Researcher: The target is a LuxR family regulatory protein from Flavobacterium: MESKSTKENQIHQIPAGLLLGDKRTEIFGCRTTKKTFFVTNGQTAHFNEICGKKKAQIFEQMLNDDAAIEDLKHLSQEEAIEKFAFCIYGAADHEADFCEEGELHKADNFICSNNCQCLKWKSKSITVDGIPLTAREIQIVTLMASDLADKQIASELNISESTLNTHKHNLFEKASVHSKSGLITKAINQKIIQ

The starting nanobody, numbered sequentially like the target, is: QVQLVESGGGLVQPGGSLRLSCAASGFTSEPPIMAWFRQAPGKEREGVSWLYTEYGVTTYVDSVKDRFTISRHNANNTVYLQMNMLKPEDTAIYYCAAILRDTVRLTPDVADYWGQGTQVTVSS

Backbone model:
């Protein structure tokens, strides 16, 4: 195990594309303003400046997602592509969204806002240890991280407590945890919740 | 002065192929979307295929997916619809359309220019 106690190796994981010479591309956004950006080769720009080949790959993914199209059909092309990119790829991390050759990768976990319509999009793949979570399961994890009791959570989801308990046990098995606190800790660490 | 002229329609047996052409002229700039629509007797005009010209991205209505291909010839501003494995249900007047607005809506109401239409008949 290589562990360094100096501050040189305590620095954070650096987003892909942030350093000069890193020609990979990372998409990220601001949850408050919903504006989307990208960074590559040490330079950050607004999403609308991303090259057409990269934009086309995101657009193609969106066009193959019927739920996303239904939700975004009232927007212009550019607005829809940008919002789709934000919802799917909006987290800045060291795992690039586009490789150096410009190919789009599968998105990592990202929750763009609470109760976002995008949770039902097939392009939105939220996983725990690589195992996909359903939109209902994500809602339940989010509510379990709140100050609500199980009765209130069940009421909020318009289900019985018995049904909620079934979902919770399935979640514990999926996440390989034994408790609510274990589940919440893992969910935070894997960016399933904030 | 904008004109869209369709050609290539005709009578074909089930399982056959046709290639429709749409010659576009008079545009000051390339339309963001070129599309094919169709209208069967007694039915509303429906979308068939769309080409997003800036991005080179294509999409299709489910009923023609994997059978029809929209493409474009850059040199002469002509858009094509290759129709394979034709079925009697594909019988319709096919219209070329240009959409000048930057939209993801693909319904007939967003089309700014239409061609005259070309008849495709698939006899059983």
């Amino acid at each position: 195990m290589e562990s360094k106690s100096t501050k040189e190796n305590q620095i954070h994981q650096i987003p892909a594309g942030l350093l000069l010479g890193d020609k990979r591309t990372e998409i990220f956004g601001c949850r408050t303003t919903k504006k989307t950006f990208f960074v590559t080769n040490g330079q950050t720009a607004h999403f609308n400046e991303i090259c057409g080949k990269k934009k086309a790959q995101i657009f193609e993914q969106m066009l193959n997602d019927d739920a996303a199209i239904e939700d975004l059909k009232h927007l212009s092309q550019e607005e829809a592509i940008e919002k789709f990119a934000f919802c799917i790829y909006g987290a800045a991390d060291h795992e690039a969204d586009f490789c150096e050759e410009g190919e789009l990768h599968k998105a990592d976990n990202f929750i763009c806002s609470n109760n976002c319509q995008c949770l039902k999009w097939k392009s939105k793949s939220i996983t725990v240890d690589g195992i996909p979570l359903t939109a209902r399961e994500i809602q339940i994890v989010t509510l379990m991280a709140s100050d609500l009791a199980d009765k209130q959570i069940a009421s909020e989801l318009n289900i019985s407590e018995s049904t909620l308990n079934t979902h919770k046990h399935n979640l514990f098995e999926k996440a390989s945890v034994h408790s609510k606190s274990g589940l919440i800790t893992k969910a935070i660490n894997q960016k399933i919740i904030q | 002065q904008v004109q869209l002229v369709e050609s290539g329609g005709g009578l074909v047996q089930p399982g056959g192929s046709l290639r429709l052409s749409c010659a576009a002229s008079g545009f000051t700039s390339e339309p963001p979307i070129m599309a094919w629509f169709r209208q069967a007797p007694g039915k509303e005009r429906e979308g068939v295929s769309w080409l997003y010209t800036e991005y080179g991205v294509t999409t299709y209505v489910d009923s023609v997916k994997d059978r029809f291909t929209i493409s474009r010839h850059n040199a002469n501003n002509t858009v094509y619809l290759q129709m394979n494995m034709l079925k009697p249900e594909d019988t319709a007047i096919y219209y070329c359309a240009a959409i000048l607005r930057d939209t993801v809506r693909l319904t007939p109401d967003v089309a700014d220019y239409w061609g005259q239409g070309t008849q495709v008949t698939v006899s059983s």

Modeller: Every structure and binding outcome here is a computed prediction, not a measurement.

Researcher: Is a mutant with aspartate in place of Val104 and tyrosine in place of Arg105 an upgrade?

Modeller: No, a large predicted downgrade, with no reliable pose. In CDR3 of the template, our best design so far, Val104 rests against the target's Met62, Lys73 and Gln77, and Arg105 against Lys73. Burying a charge beside methionine may be costly, but either substitution could be responsible.

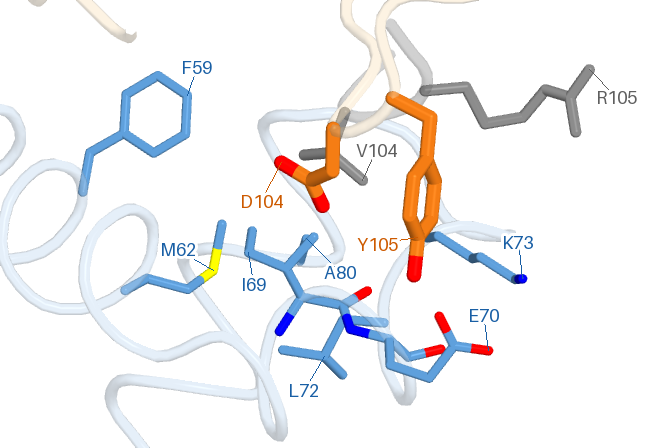
Aspartate for Val104 and tyrosine for Arg105, overlaid on the template's pose near target Met62 and Lys73, with old side chains gray, new ones orange and target residues blue. Each close-up shows one of several predicted models, with close polar atoms joined by dashes; the discussion ignores those that don't recur across predictions.

Researcher: Is valine in place of Leu100, with proline in place of Val104, worth pursuing?

Modeller: No, it is predicted to bind worse, and its placement is uncertain. Leu100 has no lasting target contact, whereas Val104 does. Proline may bend CDR3 unfavorably, though Leu100 could also support the loop.

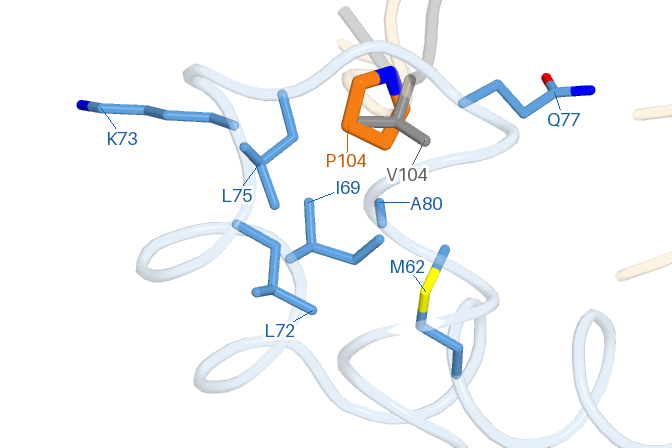
Proline for Val104, near target Met62, Lys73 and Gln77.

Researcher: Is the binder worse with phenylalanine in place of Tyr52 and proline in place of Tyr55?

Modeller: No, it is predicted to bind better and becomes the template. In CDR2, Phe52 keeps tyrosine's contacts with the target's Phe59, Leu63 and Gln77, so the hydroxyl seems dispensable. Pro55 touches target Ala56 and Phe59, giving up Lys55, Ile81 and a hydrogen bond to Glu78. The binder's Asp102 shifts its packing from target Gln77 to Ser76. Neither substitution can be credited alone.

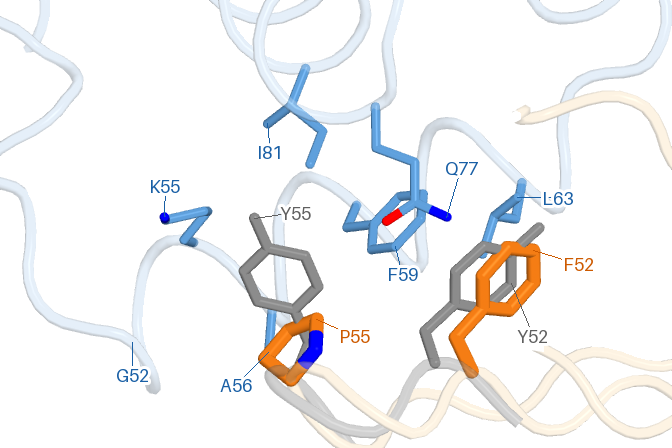
Phenylalanine for Tyr52 and proline for Tyr55, near target Ala56, Phe59 and Leu63.

Researcher: How does affinity change with glutamate in place of Thr58, serine in place of Asp102 and leucine in place of Thr103?

Modeller: Predicted affinity falls, and the pose shifts. Glu58 loses threonine's faint contact with target Glu60. Ser102 still bonds to target Gln77 but leaves Ser76. Leu103 trades a backbone hydrogen bond to Gln77 for packing against the target's Met62, Leu72, Lys73 and Ala80. Meanwhile the binder's Thr59 loses target Leu63 and Asn64, so the new packing may come at CDR2's expense.

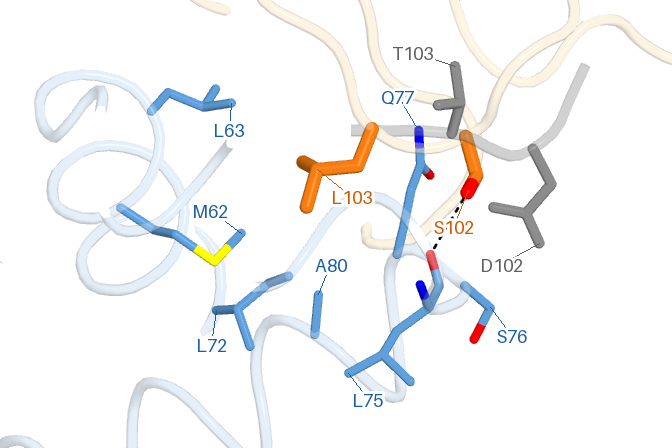
Serine for Asp102 and leucine for Thr103, near target Met62, Leu72 and Gln77.

Researcher: Does arginine in place of Leu106 make a stronger or weaker binder?

Modeller: A much weaker one in the prediction, with no dependable pose. Leu106 makes no consistent target contact, so contacts don't explain this. It may help hold CDR3 in shape.

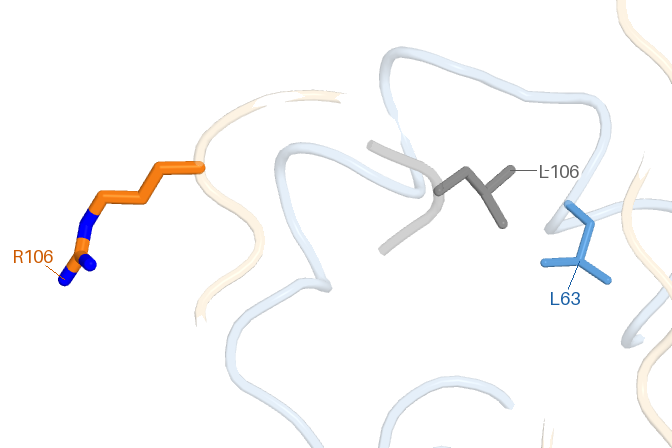
Arginine for Leu106, overlaid on the template's pose near target Leu63.

Researcher: Is isoleucine in place of Val104 an upgrade?

Modeller: Yes, a predicted upgrade, and it is carried forward. Valine here touches the target's Met62, Ile69, Gln77 and Ala80. Isoleucine keeps these and also reaches Leu72 and Lys73. It retains valine's branched shape while adding one carbon, which probably fills this largely hydrophobic pocket better.

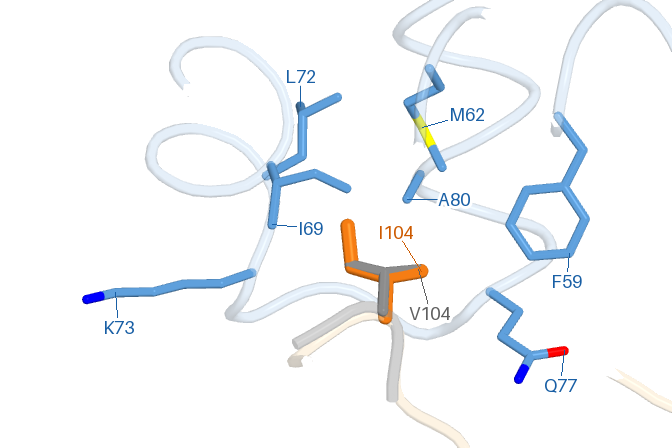
Isoleucine for Val104, among target Met62, Ile69, Leu72, Lys73 and Ala80.

Researcher: What about asparagine in place of Ile33, lysine in place of Phe52 and tyrosine in place of Thr59: worth pursuing?

Modeller: No, predicted binding is worse. In CDR1, Asn33 loses a marginal contact with target Gln77. Lys52 hydrogen-bonds to Gln77 and still touches target Phe59, but leaves Leu63. Tyr59 keeps target Leu63 without threonine's bond to Asn64. The binder's Asp102 also loses its bond to the Gln77 backbone. Lysine may cover the hydrophobic patch poorly, though its effect isn't isolated.

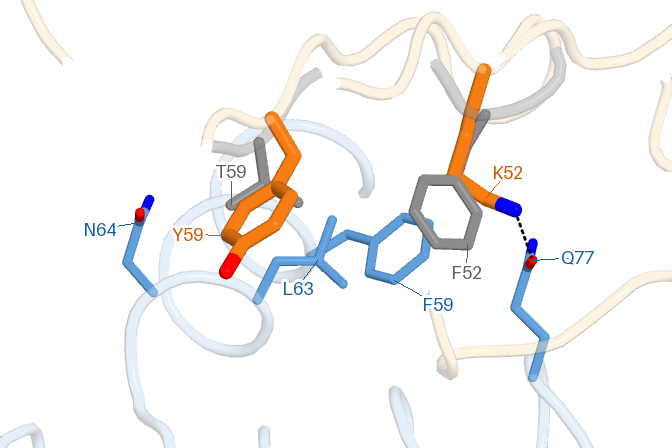
Lysine for Phe52 and tyrosine for Thr59, near target Phe59, Leu63, Asn64 and Gln77.

Researcher: Is the Ile104 template a worse binder with arginine in place of Leu106?

Modeller: Yes, far worse by prediction, again without a trustworthy pose. Leu106 still has no regular target contact, so the repeat supports a structural role within the nanobody.

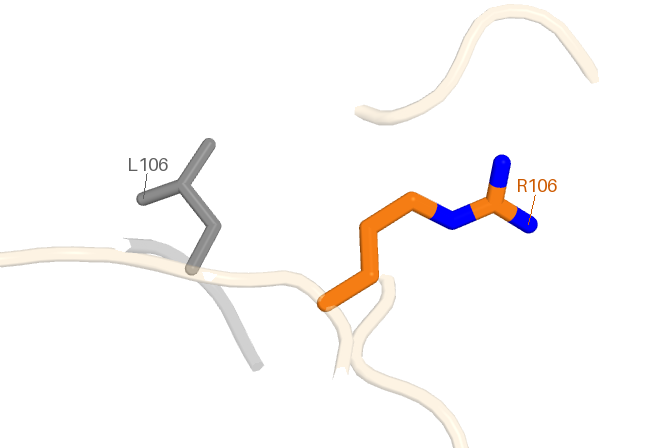
Arginine for Leu106, overlaid on the template's pose, with no target residue close enough to draw.

Researcher: What happens to affinity with leucine in place of Val57, glutamate in place of Thr58 and isoleucine in place of Thr59?

Modeller: Predicted affinity holds about steady, so the template stays. Leu57 keeps the target's Phe59 and Glu60 but loses Ala56. Ile59 keeps target Leu63 and gains Glu60, while dropping the hydrogen bond to Asn64. Position 58 stays off the target. Small gains and losses may cancel.

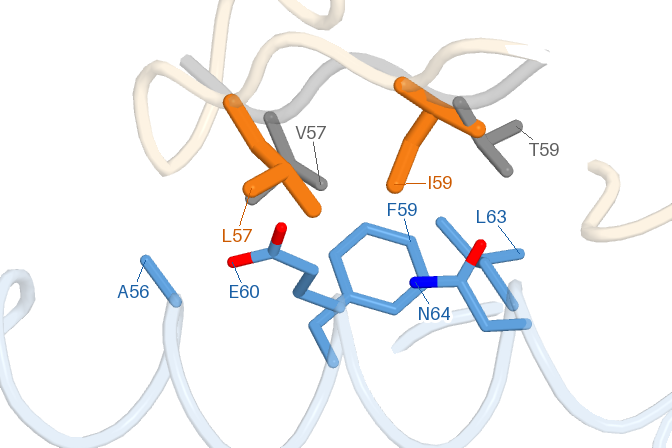
Leucine for Val57 and isoleucine for Thr59, near target Phe59, Glu60 and Leu63.

Researcher: Stronger or weaker with tyrosine in place of Phe52, tyrosine in place of Pro55 and proline in place of Ile104?

Modeller: Far weaker, as modelled, and no convincing pose emerges. Both tyrosines are present in the starting design, which does find a pose. That points to proline, which removes isoleucine's reach into the target's Met62 pocket and appears in an earlier poor mutant, though never alone.

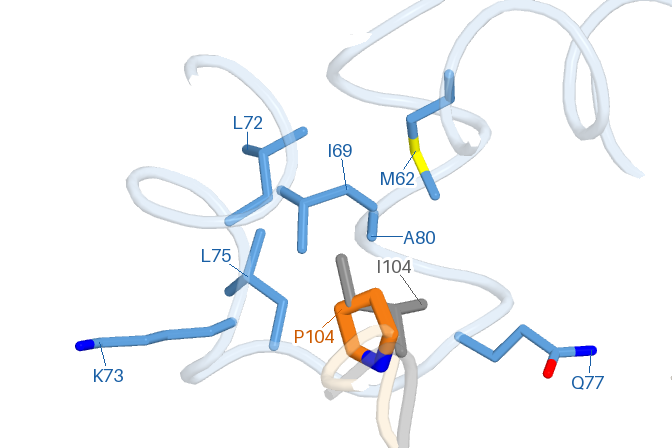
Proline for Ile104, near target Met62, Ile69 and Leu72.

Researcher: Is it an upgrade to put leucine in place of Phe52, asparagine in place of Asp102 and valine in place of Ile104?

Modeller: No, a large predicted downgrade, with no settled pose. Valine is already known to be the less favored choice at 104. The mutant also removes the ring lying against target Phe59 and Leu63, and the carboxylate beside target Ser76 and Gln77. The costs may add up.

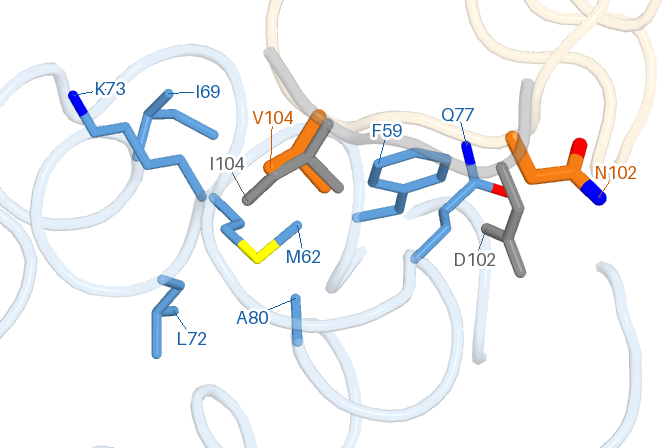
Asparagine for Asp102 and valine for Ile104, near target Met62, Leu72 and Gln77.

Researcher: Should we pursue aspartate in place of Glu30, tyrosine in place of Pro55 and glutamate in place of Asp109?

Modeller: Yes, it is expected to bind better and becomes the template. Tyr55 gives up proline's contact with target Ala56, keeps Phe59, adds Lys55, Gln77 and Ile81, and hydrogen-bonds to Glu78. Binder Ile104 also reaches target Phe59. Against that, binder Thr59 loses its bond to target Asn64, and binder Glu54 approaches the like-charged Glu78. Positions 30 and 109 stay off the target, making tyrosine the likeliest contributor, though unproven. The earlier gain with Pro55 may therefore owe more to Phe52.

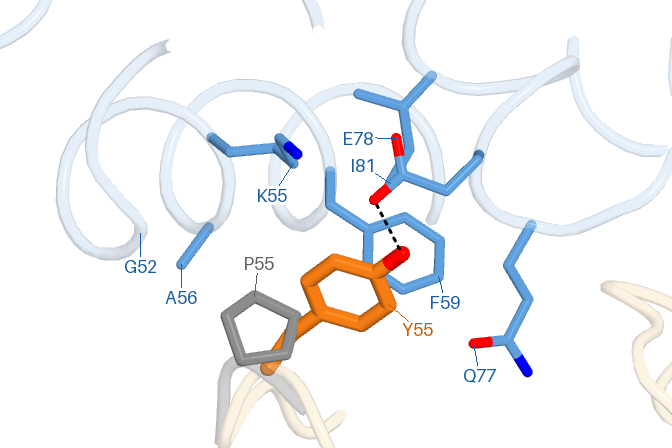
Tyrosine for Pro55, near target Lys55, Phe59, Glu78 and Ile81.

Researcher: Is binding worse with leucine in place of Phe52, valine in place of Tyr55 and methionine in place of Asp102?

Modeller: Yes, predicted binding is far worse, and the placement is unreliable. Both rings against target Phe59 are gone, along with the side chains bonding to target Glu78 and the Gln77 backbone. Their separate costs can't be distinguished.

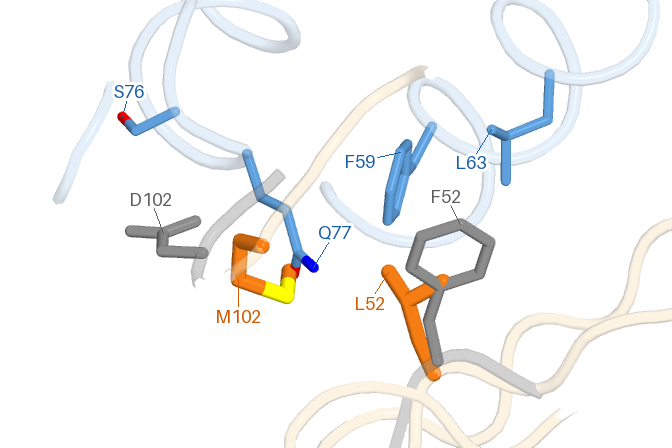
Leucine for Phe52 and methionine for Asp102, overlaid on the template's pose near target Phe59, Leu63, Ser76 and Gln77.

Researcher: How does affinity respond to asparagine in place of Asp102 alone?

Modeller: Predicted affinity drops. Asp102 touches target Ser76 and hydrogen-bonds to the backbone of Gln77, while asparagine merely rests against Gln77. The binder's Phe52 and Tyr55 lose Gln77 too. The two side chains are similar in size, so the charge probably matters: a carboxylate is a strong acceptor for a backbone NH at the start of a helix.

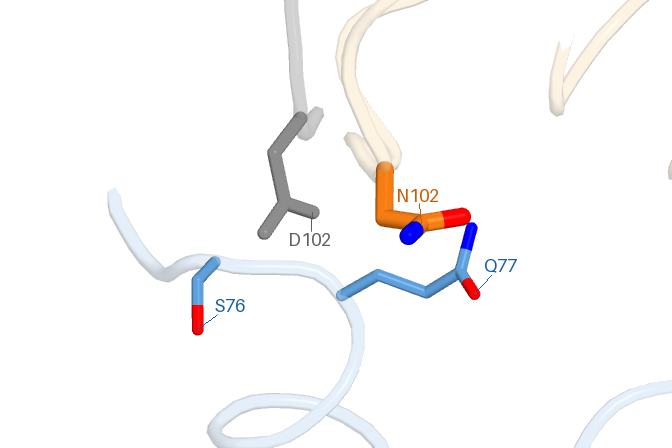
Asparagine for Asp102, beside target Ser76 and Gln77.

Researcher: Is the binder stronger or weaker with arginine in place of Tyr55, glycine in place of Val57 and aspartate in place of Thr59?

Modeller: Much weaker in the model, with no credible pose. In the template, these residues cover the target helix from Lys55 to Leu63. Two new charges and a missing side chain plausibly spoil that packing.

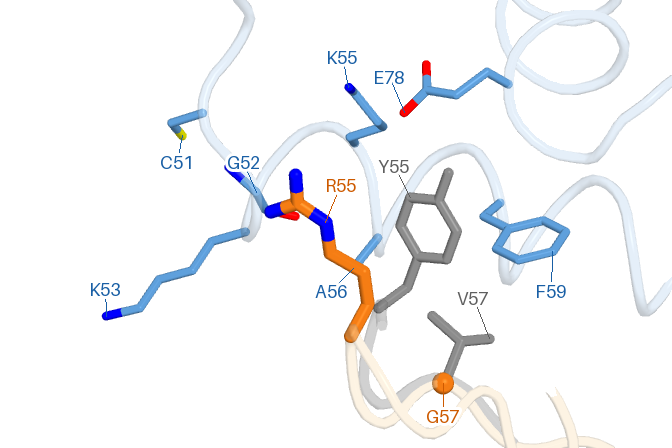
Arginine for Tyr55 and glycine for Val57, overlaid on the template's pose near target Lys55, Ala56, Phe59 and Glu78.

Researcher: Is glycine in place of Phe52 an upgrade?

Modeller: No, a steep predicted downgrade, leaving no well-defined pose. Glycine has no side chain to set against the target's Phe59, Leu63 and Gln77, and it may loosen CDR2. This single substitution suggests the ring is an anchor.

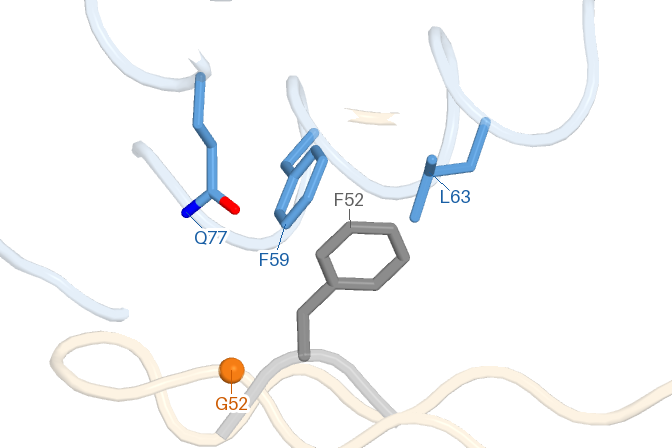
Glycine for Phe52, near target Phe59, Leu63 and Gln77.

Researcher: Is serine in place of Thr103 worth pursuing?

Modeller: Not for binding, which is predicted to be about the same, so Thr103 stays. Both residues hydrogen-bond to target Gln77 through their own backbone, so threonine's methyl group seems to add little.

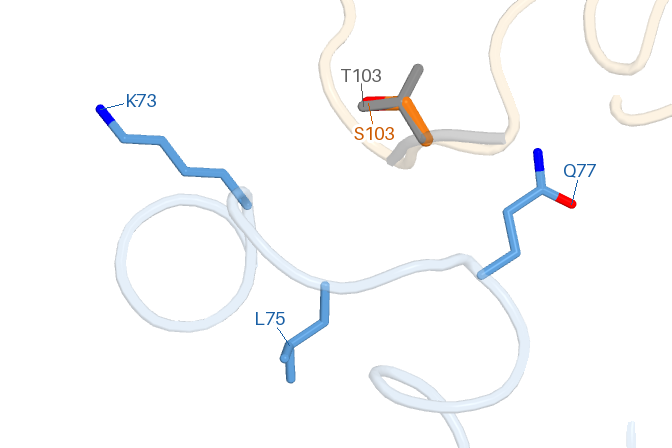
Serine for Thr103, near target Lys73, Leu75 and Gln77.

Researcher: Which design is best overall, and what does this target want?

Modeller: The template carrying Asp30, Phe52, Ile104 and Glu109: QVQLVESGGGLVQPGGSLRLSCAASGFTSDPPIMAWFRQAPGKEREGVSWLFTEYGVTTYVDSVKDRFTISRHNANNTVYLQMNMLKPEDTAIYYCAAILRDTIRLTPEVADYWGQGTQVTVSS

It is predicted to bind far better than the starting design, with moderate confidence in the interface.

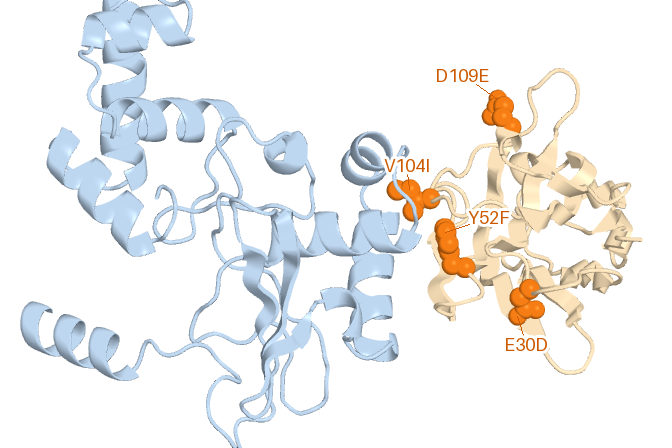
The final complex, with the target pale blue, the binder pale orange and side chains that differ from the start as orange spheres.

The predictions favor a hydrophobic CDR2 face over the target's Phe59 and Leu63: phenylalanine at 52, an aliphatic residue at 57, and probably tyrosine at 55, which also bonds to target Glu78. In CDR3, they favor isoleucine at 104 for the pocket around target Met62, Ile69 and Leu72, aspartate at 102 for the target's Gln77 backbone, and threonine or serine at 103.

They disfavor glycine at binder position 52, asparagine at 102 and arginine at 106, even though Leu106 makes no steady target contact. Proline or aspartate at 104 and new charges on the CDR2 face also look best avoided, though that evidence comes only from combined substitutions.